Mutating a nanobody against a cupin domain protein

The target is a cupin domain-containing protein from Sphingobacteriaceae.

Target sequence: MKYSFDNLDYSYGKAHNGMNPIYFSRVATLSSHFAFNFLDFVKVPVSSGIGKHTHSADNQEIYIIISGQAEMIVEGKAYSVKEGDVIVNPIGGTHQLLNTGSEDVHLIVLETPISKGGTNAG

Starting nanobody, numbered sequentially rather than by an antibody scheme: QVQLVESGGGLVQAGGSLRLSCAASGSVSSINVMGWYRQAPGKQRELVAVIVRGGGTLYADSVEGRSTISSDNAKNTVYLQLSSLKPEDTAVYYCNARELVGRGGKEEIEYWGQGTQVTVSS

In silico complex, binder last:
């Protein structure tokens, strides 16, 4: 199965009461045997954003910036992000995003369930 | 060639309010993002708030609900209204502007003001 930003049905709405509506398409979700909770294709128009929100302790999110420029705050620390950047939103963490560029921000949001086997001994 | 001049800093008692101003001059037509950062003694400079040309805003967690960033595009001026000030808000506040350059606006040039001191007494 192949997904592309140009070939999806998008929902349009504010994410977490952020600045102006954004486009998102959830193309894969946790089924009984998938390794992740969801994979979203997200388009954030100029001056739009994903509002500040805090995740529960049972998941971790990764933002993959495909194109465009944005400012993020992740656990109180600001990042200017652009094409090629990968941002890990930690377990139970708080984050937000604002498009600071002149074109849409295209990003992938991958959310994974927490595995207790992730800590190595020594 | 952009010049940024901050004003409005000073000494204020805890619980008080201040309005900071940043006037931009020079080649301002390409400025897409303006914002405020602050640096307390012995700390790294941190984001306070940004505003993009289209009106989108983003606030640091530490000032959310206690600050408003706004712009007067006719005057090329950005304001930061701070309220319910705490001693922890004591810092030099810097205005920042970002000019988008290059193909598709993918590169940016940053400009900084000289800073204005805000001191919050208990």
């Amino acid at each position: 199965m192949k997904y592309s930003f140009d070939n999806l049905d998008y929902s349009y709405g504010k994410a977490h009461n952020g600045m102006n509506p954004i486009y998102f398409s959830r193309v894969a979700t946790l089924s009984s045997h998938f390794a992740f909770n969801f994979l979203d294709f997200v388009k954030v128009p100029v001056s739009s954003g994903i509002g500040k929100h805090t995740h529960s302790a049972d998941n971790q999110e990764i933002y993959i910036i495909i194109s465009g420029q944005a400012e993020m705050i992740v656990e109180g620390k600001a990042y200017s992000v652009k094409e090629g950047d990968v941002i890990v939103n930690p377990i139970g963490g708080t984050h937000q995003l604002l498009n600071t560029g002149s074109e849409d921000v295209h990003l992938i949001v991958l959310e994974t369930p927490i595995s207790k086997g992730g800590t190595n001994a020594g | 060639q952009v010049q940024l001049v901050e004003s409005g800093g000073g000494l204020v008692q805890a619980g008080g309010s201040l309005r900071l101003s940043c006037a931009a001059s020079g080649s301002v037509s390409s400025i897409n993002v303006m914002g405020w950062y602050r640096q307390a003694p012995g700390k790294q400079r941190e984001l306070v708030a940004v505003i993009v040309r289209g009106g989108g805003t983003l606030y640091a967690d530490s000032v959310e609900g206690r600050s408003t960033i706004s712009s007067d595009n006719a005057k090329n001026t950005v304001y930061l209204q701070l309220s319910s000030l705490k001693p922890e808000d004591t810092a030099v506040y810097y205005c920042n502007a970002r000019e988008l350059v290059g193909r598709g606006g993918k590169e940016e040039i940053e400009y900084w003001g000289q800073g204005t001191q805000v001191t919050v007494s208990s």

Every structure and binding effect here comes from computation, not from experiment.

1. What do G56F and L58F do to the nanobody's CDR2 loop? Gly56 grazes target Met19, Ser47 and Leu98, while Leu58 rests against target Ile73, Gln96, Leu97 and Leu98. The modelled interface deteriorates sharply, so the starting design remains the incumbent, the best so far. No reliable binding pose emerges, perhaps because two aromatic rings need more room than this patch offers.

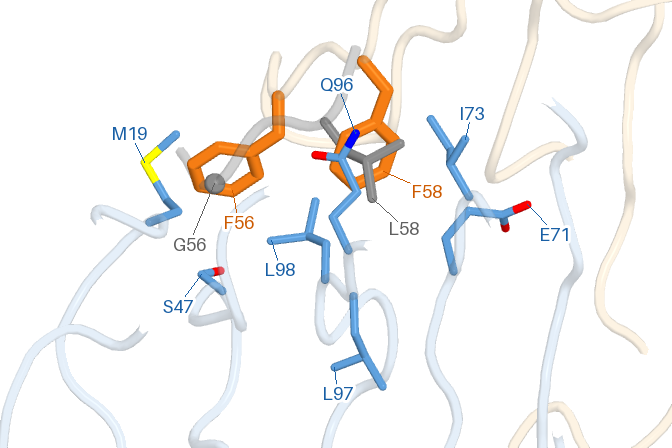
Binder mutations G56F and L58F near target Met19, Ile73 and Leu98, with old side chains gray, new ones orange and target residues blue. These views use one predicted model apiece and draw its polar contacts as dashes; the text counts only contacts that most of the models share.

2. How does a mutant carrying T57Y, L58G, L100N and G105K fare? Besides Leu58, it replaces Thr57, which brushes target Met19 and Leu98, and two CDR3 residues: Leu100, lying on target Gly101, and Gly105, skimming target Gln69. Predicted binding is far weaker. The nanobody cannot be placed with confidence, and losing Leu58's hydrophobic side chain is one plausible cause.

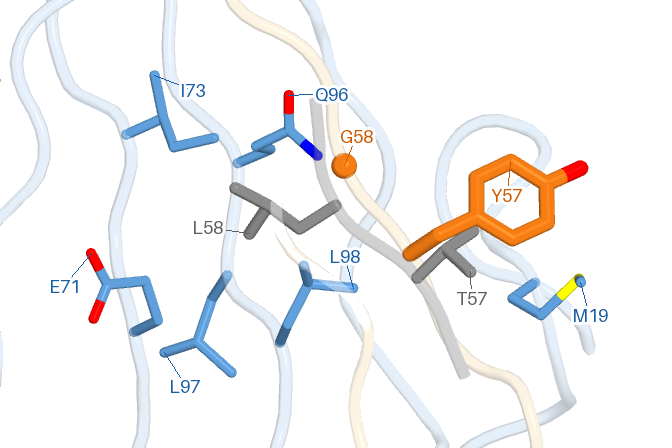
Binder mutations L58G and T57Y near target Met19, Ile73, Gln96 and Leu98.

3. What happens with V33M, G56N, Y59Q and L100R? Gly56 and Leu100 change again, along with CDR1's Val33, which leans on target Thr100, and CDR2's Tyr59, whose backbone hydrogen-bonds to target Gln96. The set is predicted to diminish binding greatly. With no dependable pose, there are no contacts to show which mutation is responsible.

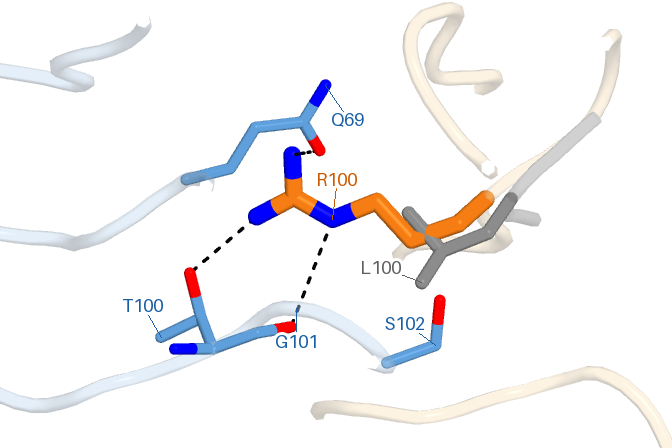
Binder mutation L100R beside target Gln69, Thr100, Gly101 and Ser102.

4. Where do G55P, G56S, L58I and L100R lead? The new site is CDR2's Gly55, in faint contact with target Met19 and Ser47. The modelled interface deteriorates severely, leaving no convincing pose. The loop may need the backbone freedom of its glycines, or isoleucine's branching may fit differently from leucine's, but the effects cannot be separated.

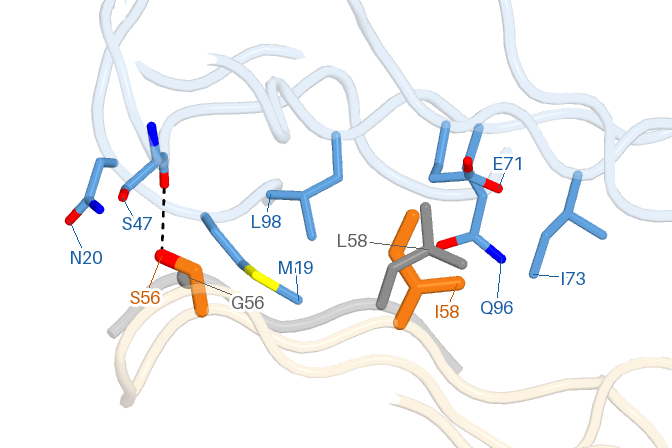
Binder mutations L58I and G56S near target Met19, Ser47, Ile73 and Leu98.

5. What about two lysines, T57K and Y59K? Thr57 only skims target Met19 and Leu98, and Tyr59 holds target Gln96 through its backbone. Predicted binding is essentially unchanged, and the incumbent stays. The lysines make the same contacts, probably because neither side chain does much at the interface and a backbone hydrogen bond can survive a side-chain swap.

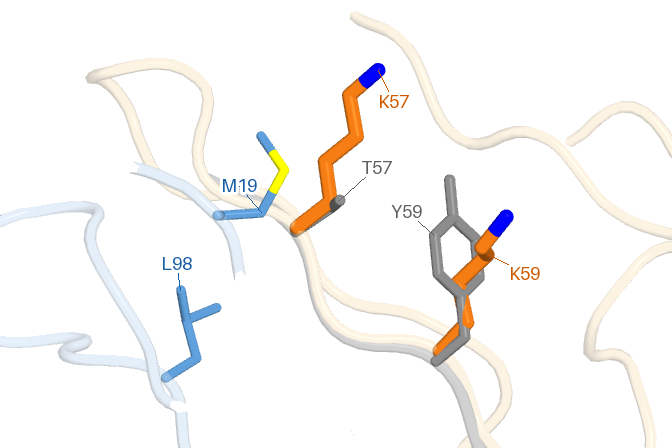
Binder mutations Y59K and T57K with target Met19 and Leu98.

6. What comes of V33A, T57S, Y59L and R98Y? Alongside three familiar sites, this changes CDR3's Arg98, which forms a salt bridge with target Glu71 and a hydrogen bond with target Ser80. Predicted binding is much weaker, and the pose is uncertain. Tyrosine cannot replace arginine's positive charge, and alanine offers target Thr100 less surface than valine, so either loss could contribute.

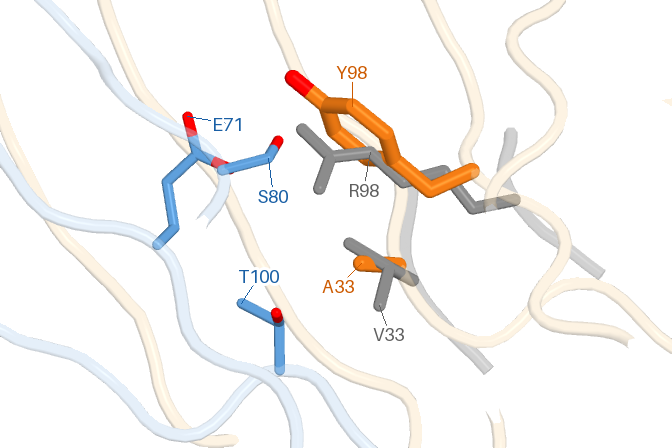
Binder mutations R98Y and V33A with target Glu71, Ser80 and Thr100.

7. How do V33L, V52T, T57I and L100Y play out? CDR2's Val52 sits against target Ser47, Leu98 and Thr100, with Thr57 at the fringe, while Val33 and Leu100 touch target Thr100 and Gly101 respectively. The modelled interface improves, and this mutant becomes the incumbent. Thr52, similar to valine in shape, still meets target Leu98 and Thr100 and now hydrogen-bonds to target Ser47. Binder Tyr100 spreads over target Gln69, Thr100 and Gly101 and hydrogen-bonds to that threonine. Leu33 and Ile57 keep their predecessors' contacts. Elsewhere, binder Asn32 moves its hydrogen bond from target Thr100 to Ser102, and binder Gly104 gains a backbone bond to target Gln69. Binder Gly54 loses its bond to target Ser47, and binder Leu58 its packing against target Leu97. The two new hydroxyl-bearing residues plausibly explain the gain, though neither is tested alone.

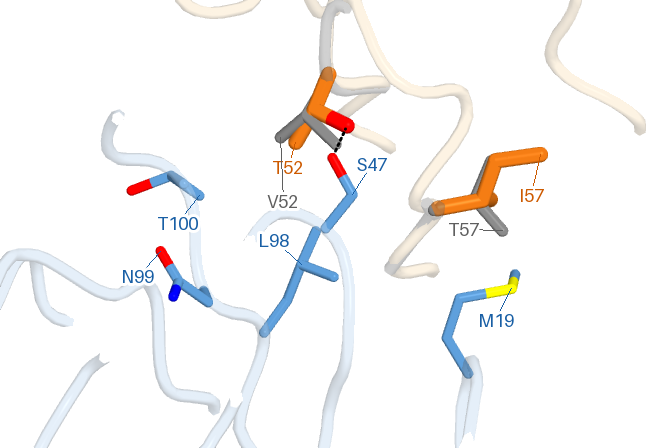
Binder mutations V52T and T57I near target Met19, Ser47, Leu98 and Thr100.

8. What follows from L33V and E110D? The first restores valine where Leu33 touches target Thr100, and the second shortens CDR3's Glu110, which has no lasting target contact. The pair is predicted to boost binding, and both are carried into the new incumbent. Val33 still meets target Thr100, while binder Asn32 and Arg98 lose their hydrogen bonds to target Ser102 and Ser80. These contacts do not explain the gain.

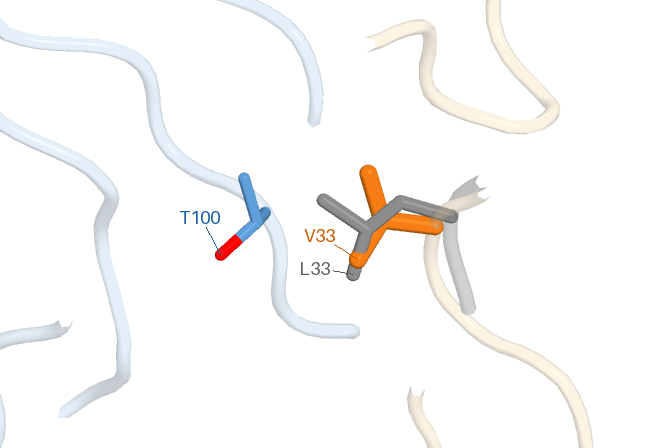
Binder mutation L33V beside target Thr100.

9. How does the incumbent respond to L58M and Y100R? Leu58 now lies against target Ile73, Gln96 and Leu98, and Tyr100 covers target Gln69, Thr100 and Gly101. Predicted binding is weaker, so neither is kept. Met58 additionally reaches target Glu71, and binder Arg98 regains its bond to target Ser80. Arg100 still touches target Gln69 and hydrogen-bonds to target Thr100, but no longer packs against that threonine or Gly101. Losing the ring's broad contact seems the likelier cost.

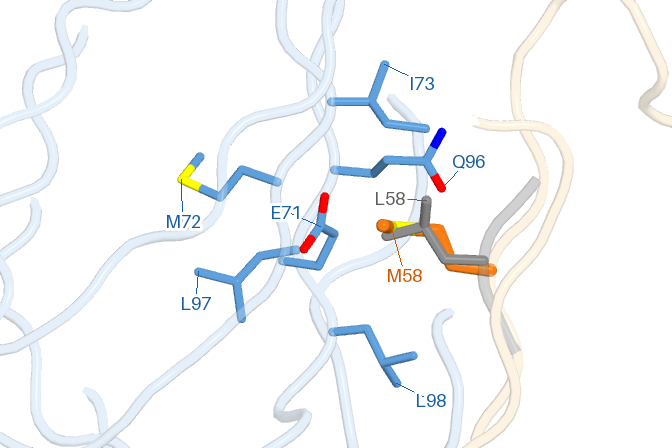
Binder mutation L58M among target Glu71, Ile73, Gln96 and Leu98.

10. What is the effect of G56Q, I57V, L58H and K106R? The first three replace Leu58 and its lightly engaged neighbours near target Leu98, while CDR3's Lys106 now only grazes target Lys82 and Glu83. The modelled interface deteriorates badly, with no trustworthy pose. Polar histidine may suit the hydrophobic patch poorly, or glutamine may crowd the space at position 56.

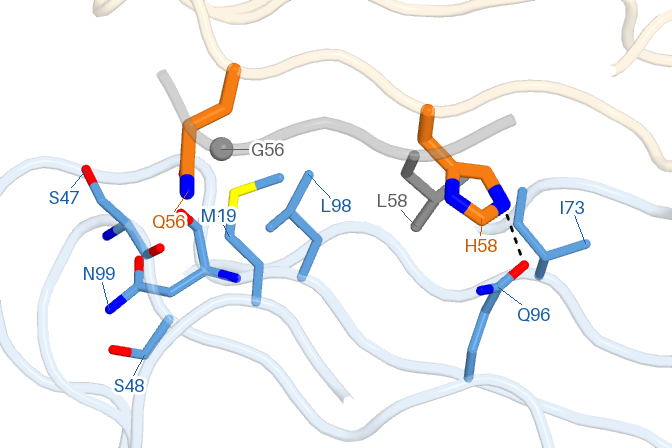
Binder mutations L58H and G56Q near target Met19, Ser47, Ile73 and Leu98.

11. What do N32Q and L58S bring? CDR1's Asn32 brushes target Thr100, Gly101 and Ser102, and Leu58 covers target Ile73, Gln96 and Leu98. Together they are predicted to diminish binding steeply. Gln32 settles against target Ser102, and binder Gly54 recovers its bond to target Ser47. Ser58 hydrogen-bonds to target Gln96 and still touches Leu98, but loses Ile73. This suggests that added hydrogen bonds do not repay the lost hydrophobic packing.

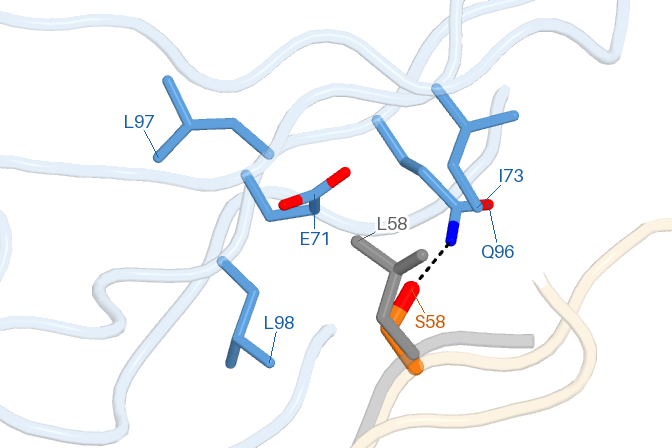
Binder mutation L58S with target Ile73, Gln96 and Leu98.

12. How do R53K and I57T affect things? In CDR2, Arg53 has no persistent target contact, and Ile57 just reaches target Met19 and Leu98. Predicted binding holds about level, and the incumbent stands. The replacements are equally uninvolved, which probably explains the tolerance, although binder Gly54 regains its bond to target Ser47 and binder Leu58 its contact with target Leu97.

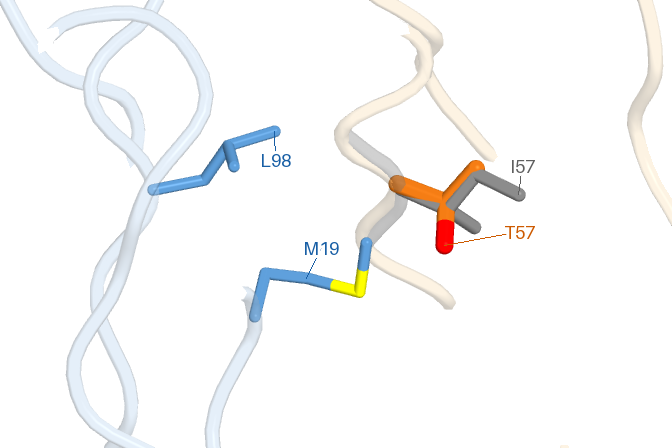
Binder mutation I57T beside target Met19 and Leu98.

13. What happens when V50F, T52N, L58F and G104A come together? CDR2's Val50 grazes target Leu98, which Thr52 and Leu58 also touch. Thr52 hydrogen-bonds to target Ser47, and Gly104's backbone to target Gln69. Predicted binding is far weaker, and no clear pose is found. Two rings may overcrowd target Leu98, and both hydrogen bonds may be disturbed.

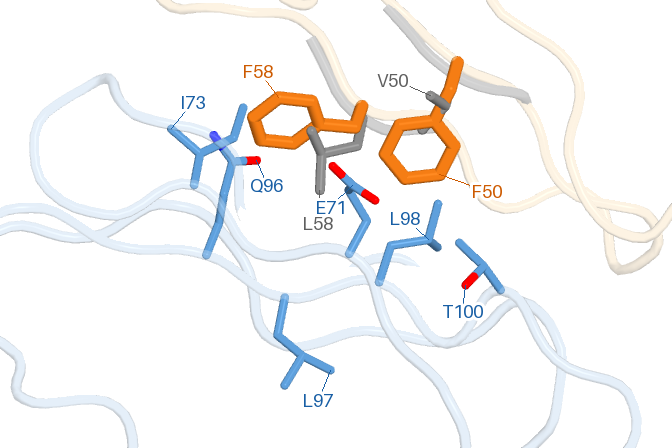
Binder mutations L58F and V50F, laid onto the incumbent's pose, near target Ile73, Gln96, Leu98 and Thr100.

14. What does M34V do in company with L58M? CDR1's Met34 makes no stable target contact, whereas Leu58 sits on target Ile73, Gln96 and Leu98. The modelled interface is about as good as before, and the incumbent remains. Val34 stays out of contact, while Met58 keeps leucine's partners and adds target Glu71 and Leu97. Flexible, hydrophobic methionine appears to be an adequate substitute, which points to Y100R as the main liability in mutant 9.

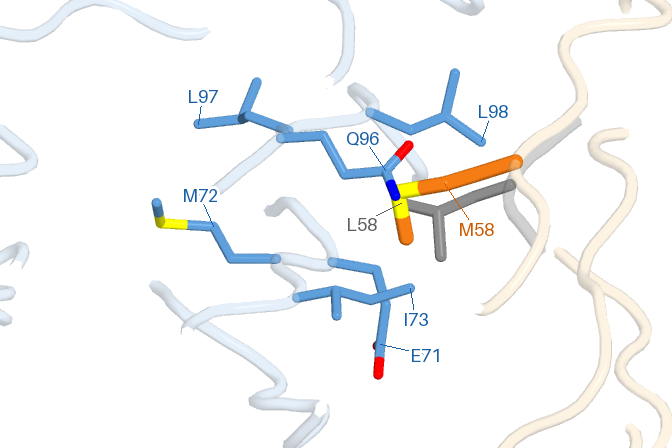
Binder mutation L58M with target Glu71, Ile73, Gln96, Leu97 and Leu98.

15. What about the positive charges of N32K and G56R? Asn32 lightly touches the target loop from Thr100 to Ser102, and Gly56 skims target Met19, Ser47 and Leu98. The pair is predicted to diminish binding drastically, and no reliable pose remains. Every mutant replacing Gly56 shares this result, hinting at tight space or a backbone shape that needs glycine, although each carries other mutations.

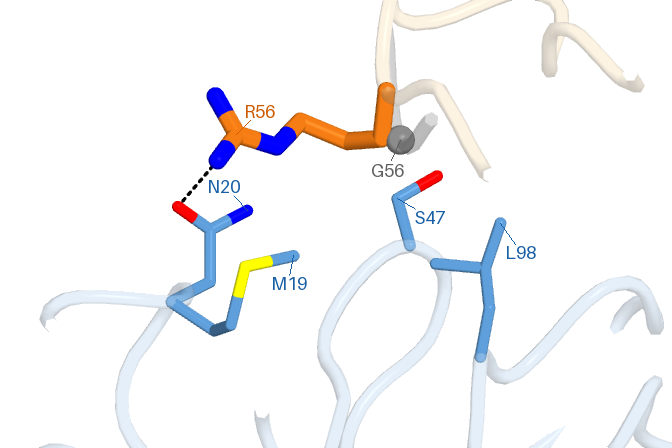
Binder mutation G56R near target Met19, Asn20, Ser47 and Leu98.

The best design overall is mutant 8, which differs from the start by V52T, T57I, L100Y and E110D. Its predicted binding is far stronger than the starting nanobody's, and its interface is modelled with confidence.

Final sequence: QVQLVESGGGLVQAGGSLRLSCAASGSVSSINVMGWYRQAPGKQRELVAVITRGGGILYADSVEGRSTISSDNAKNTVYLQLSSLKPEDTAVYYCNAREYVGRGGKEEIDYWGQGTQVTVSS

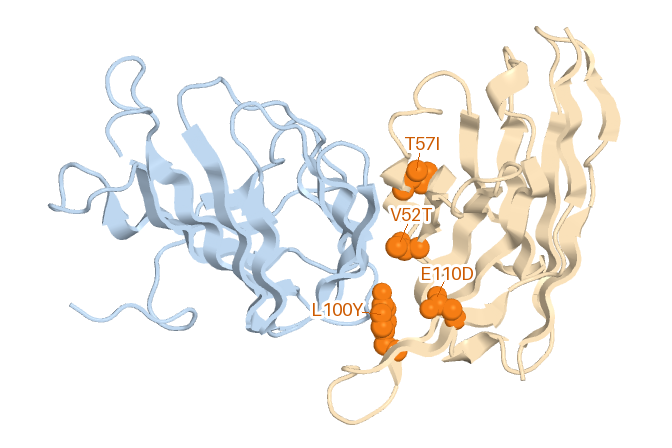
The final complex, with the target pale blue, the binder pale orange and side chains that differ from the start as orange spheres.

For this target, the predictions favor a hydrophobic centre: leucine, or methionine, at binder position 58 against target Ile73, Gln96 and Leu98. Supporting it are binder Leu47, from the framework, on target Ile73 and Ala78, and binder Val33 on target Thr100. Nearby, they favor side chains that both pack and hydrogen-bond, with binder Thr52 facing target Ser47 and binder Tyr100 lying across target Gln69, Thr100 and Gly101.

The favored design also matches charges, pairing binder Asp61 and Glu64 with target Lys52, and binder Arg98 with target Glu71. The backbones of binder Gly104 and Gly105 hydrogen-bond to target Gln69, and binder Glu108 bonds to target Ser80. Binder positions 53, 57 and 59 appear to allow some variation.

The predictions argue against replacing binder Gly56, putting small, polar or aromatic residues at position 58, trading Tyr100 for arginine, or removing Arg98's charge. Even isoleucine at 58 is suspect. Each warning is an inference from mutants that carry more than one change.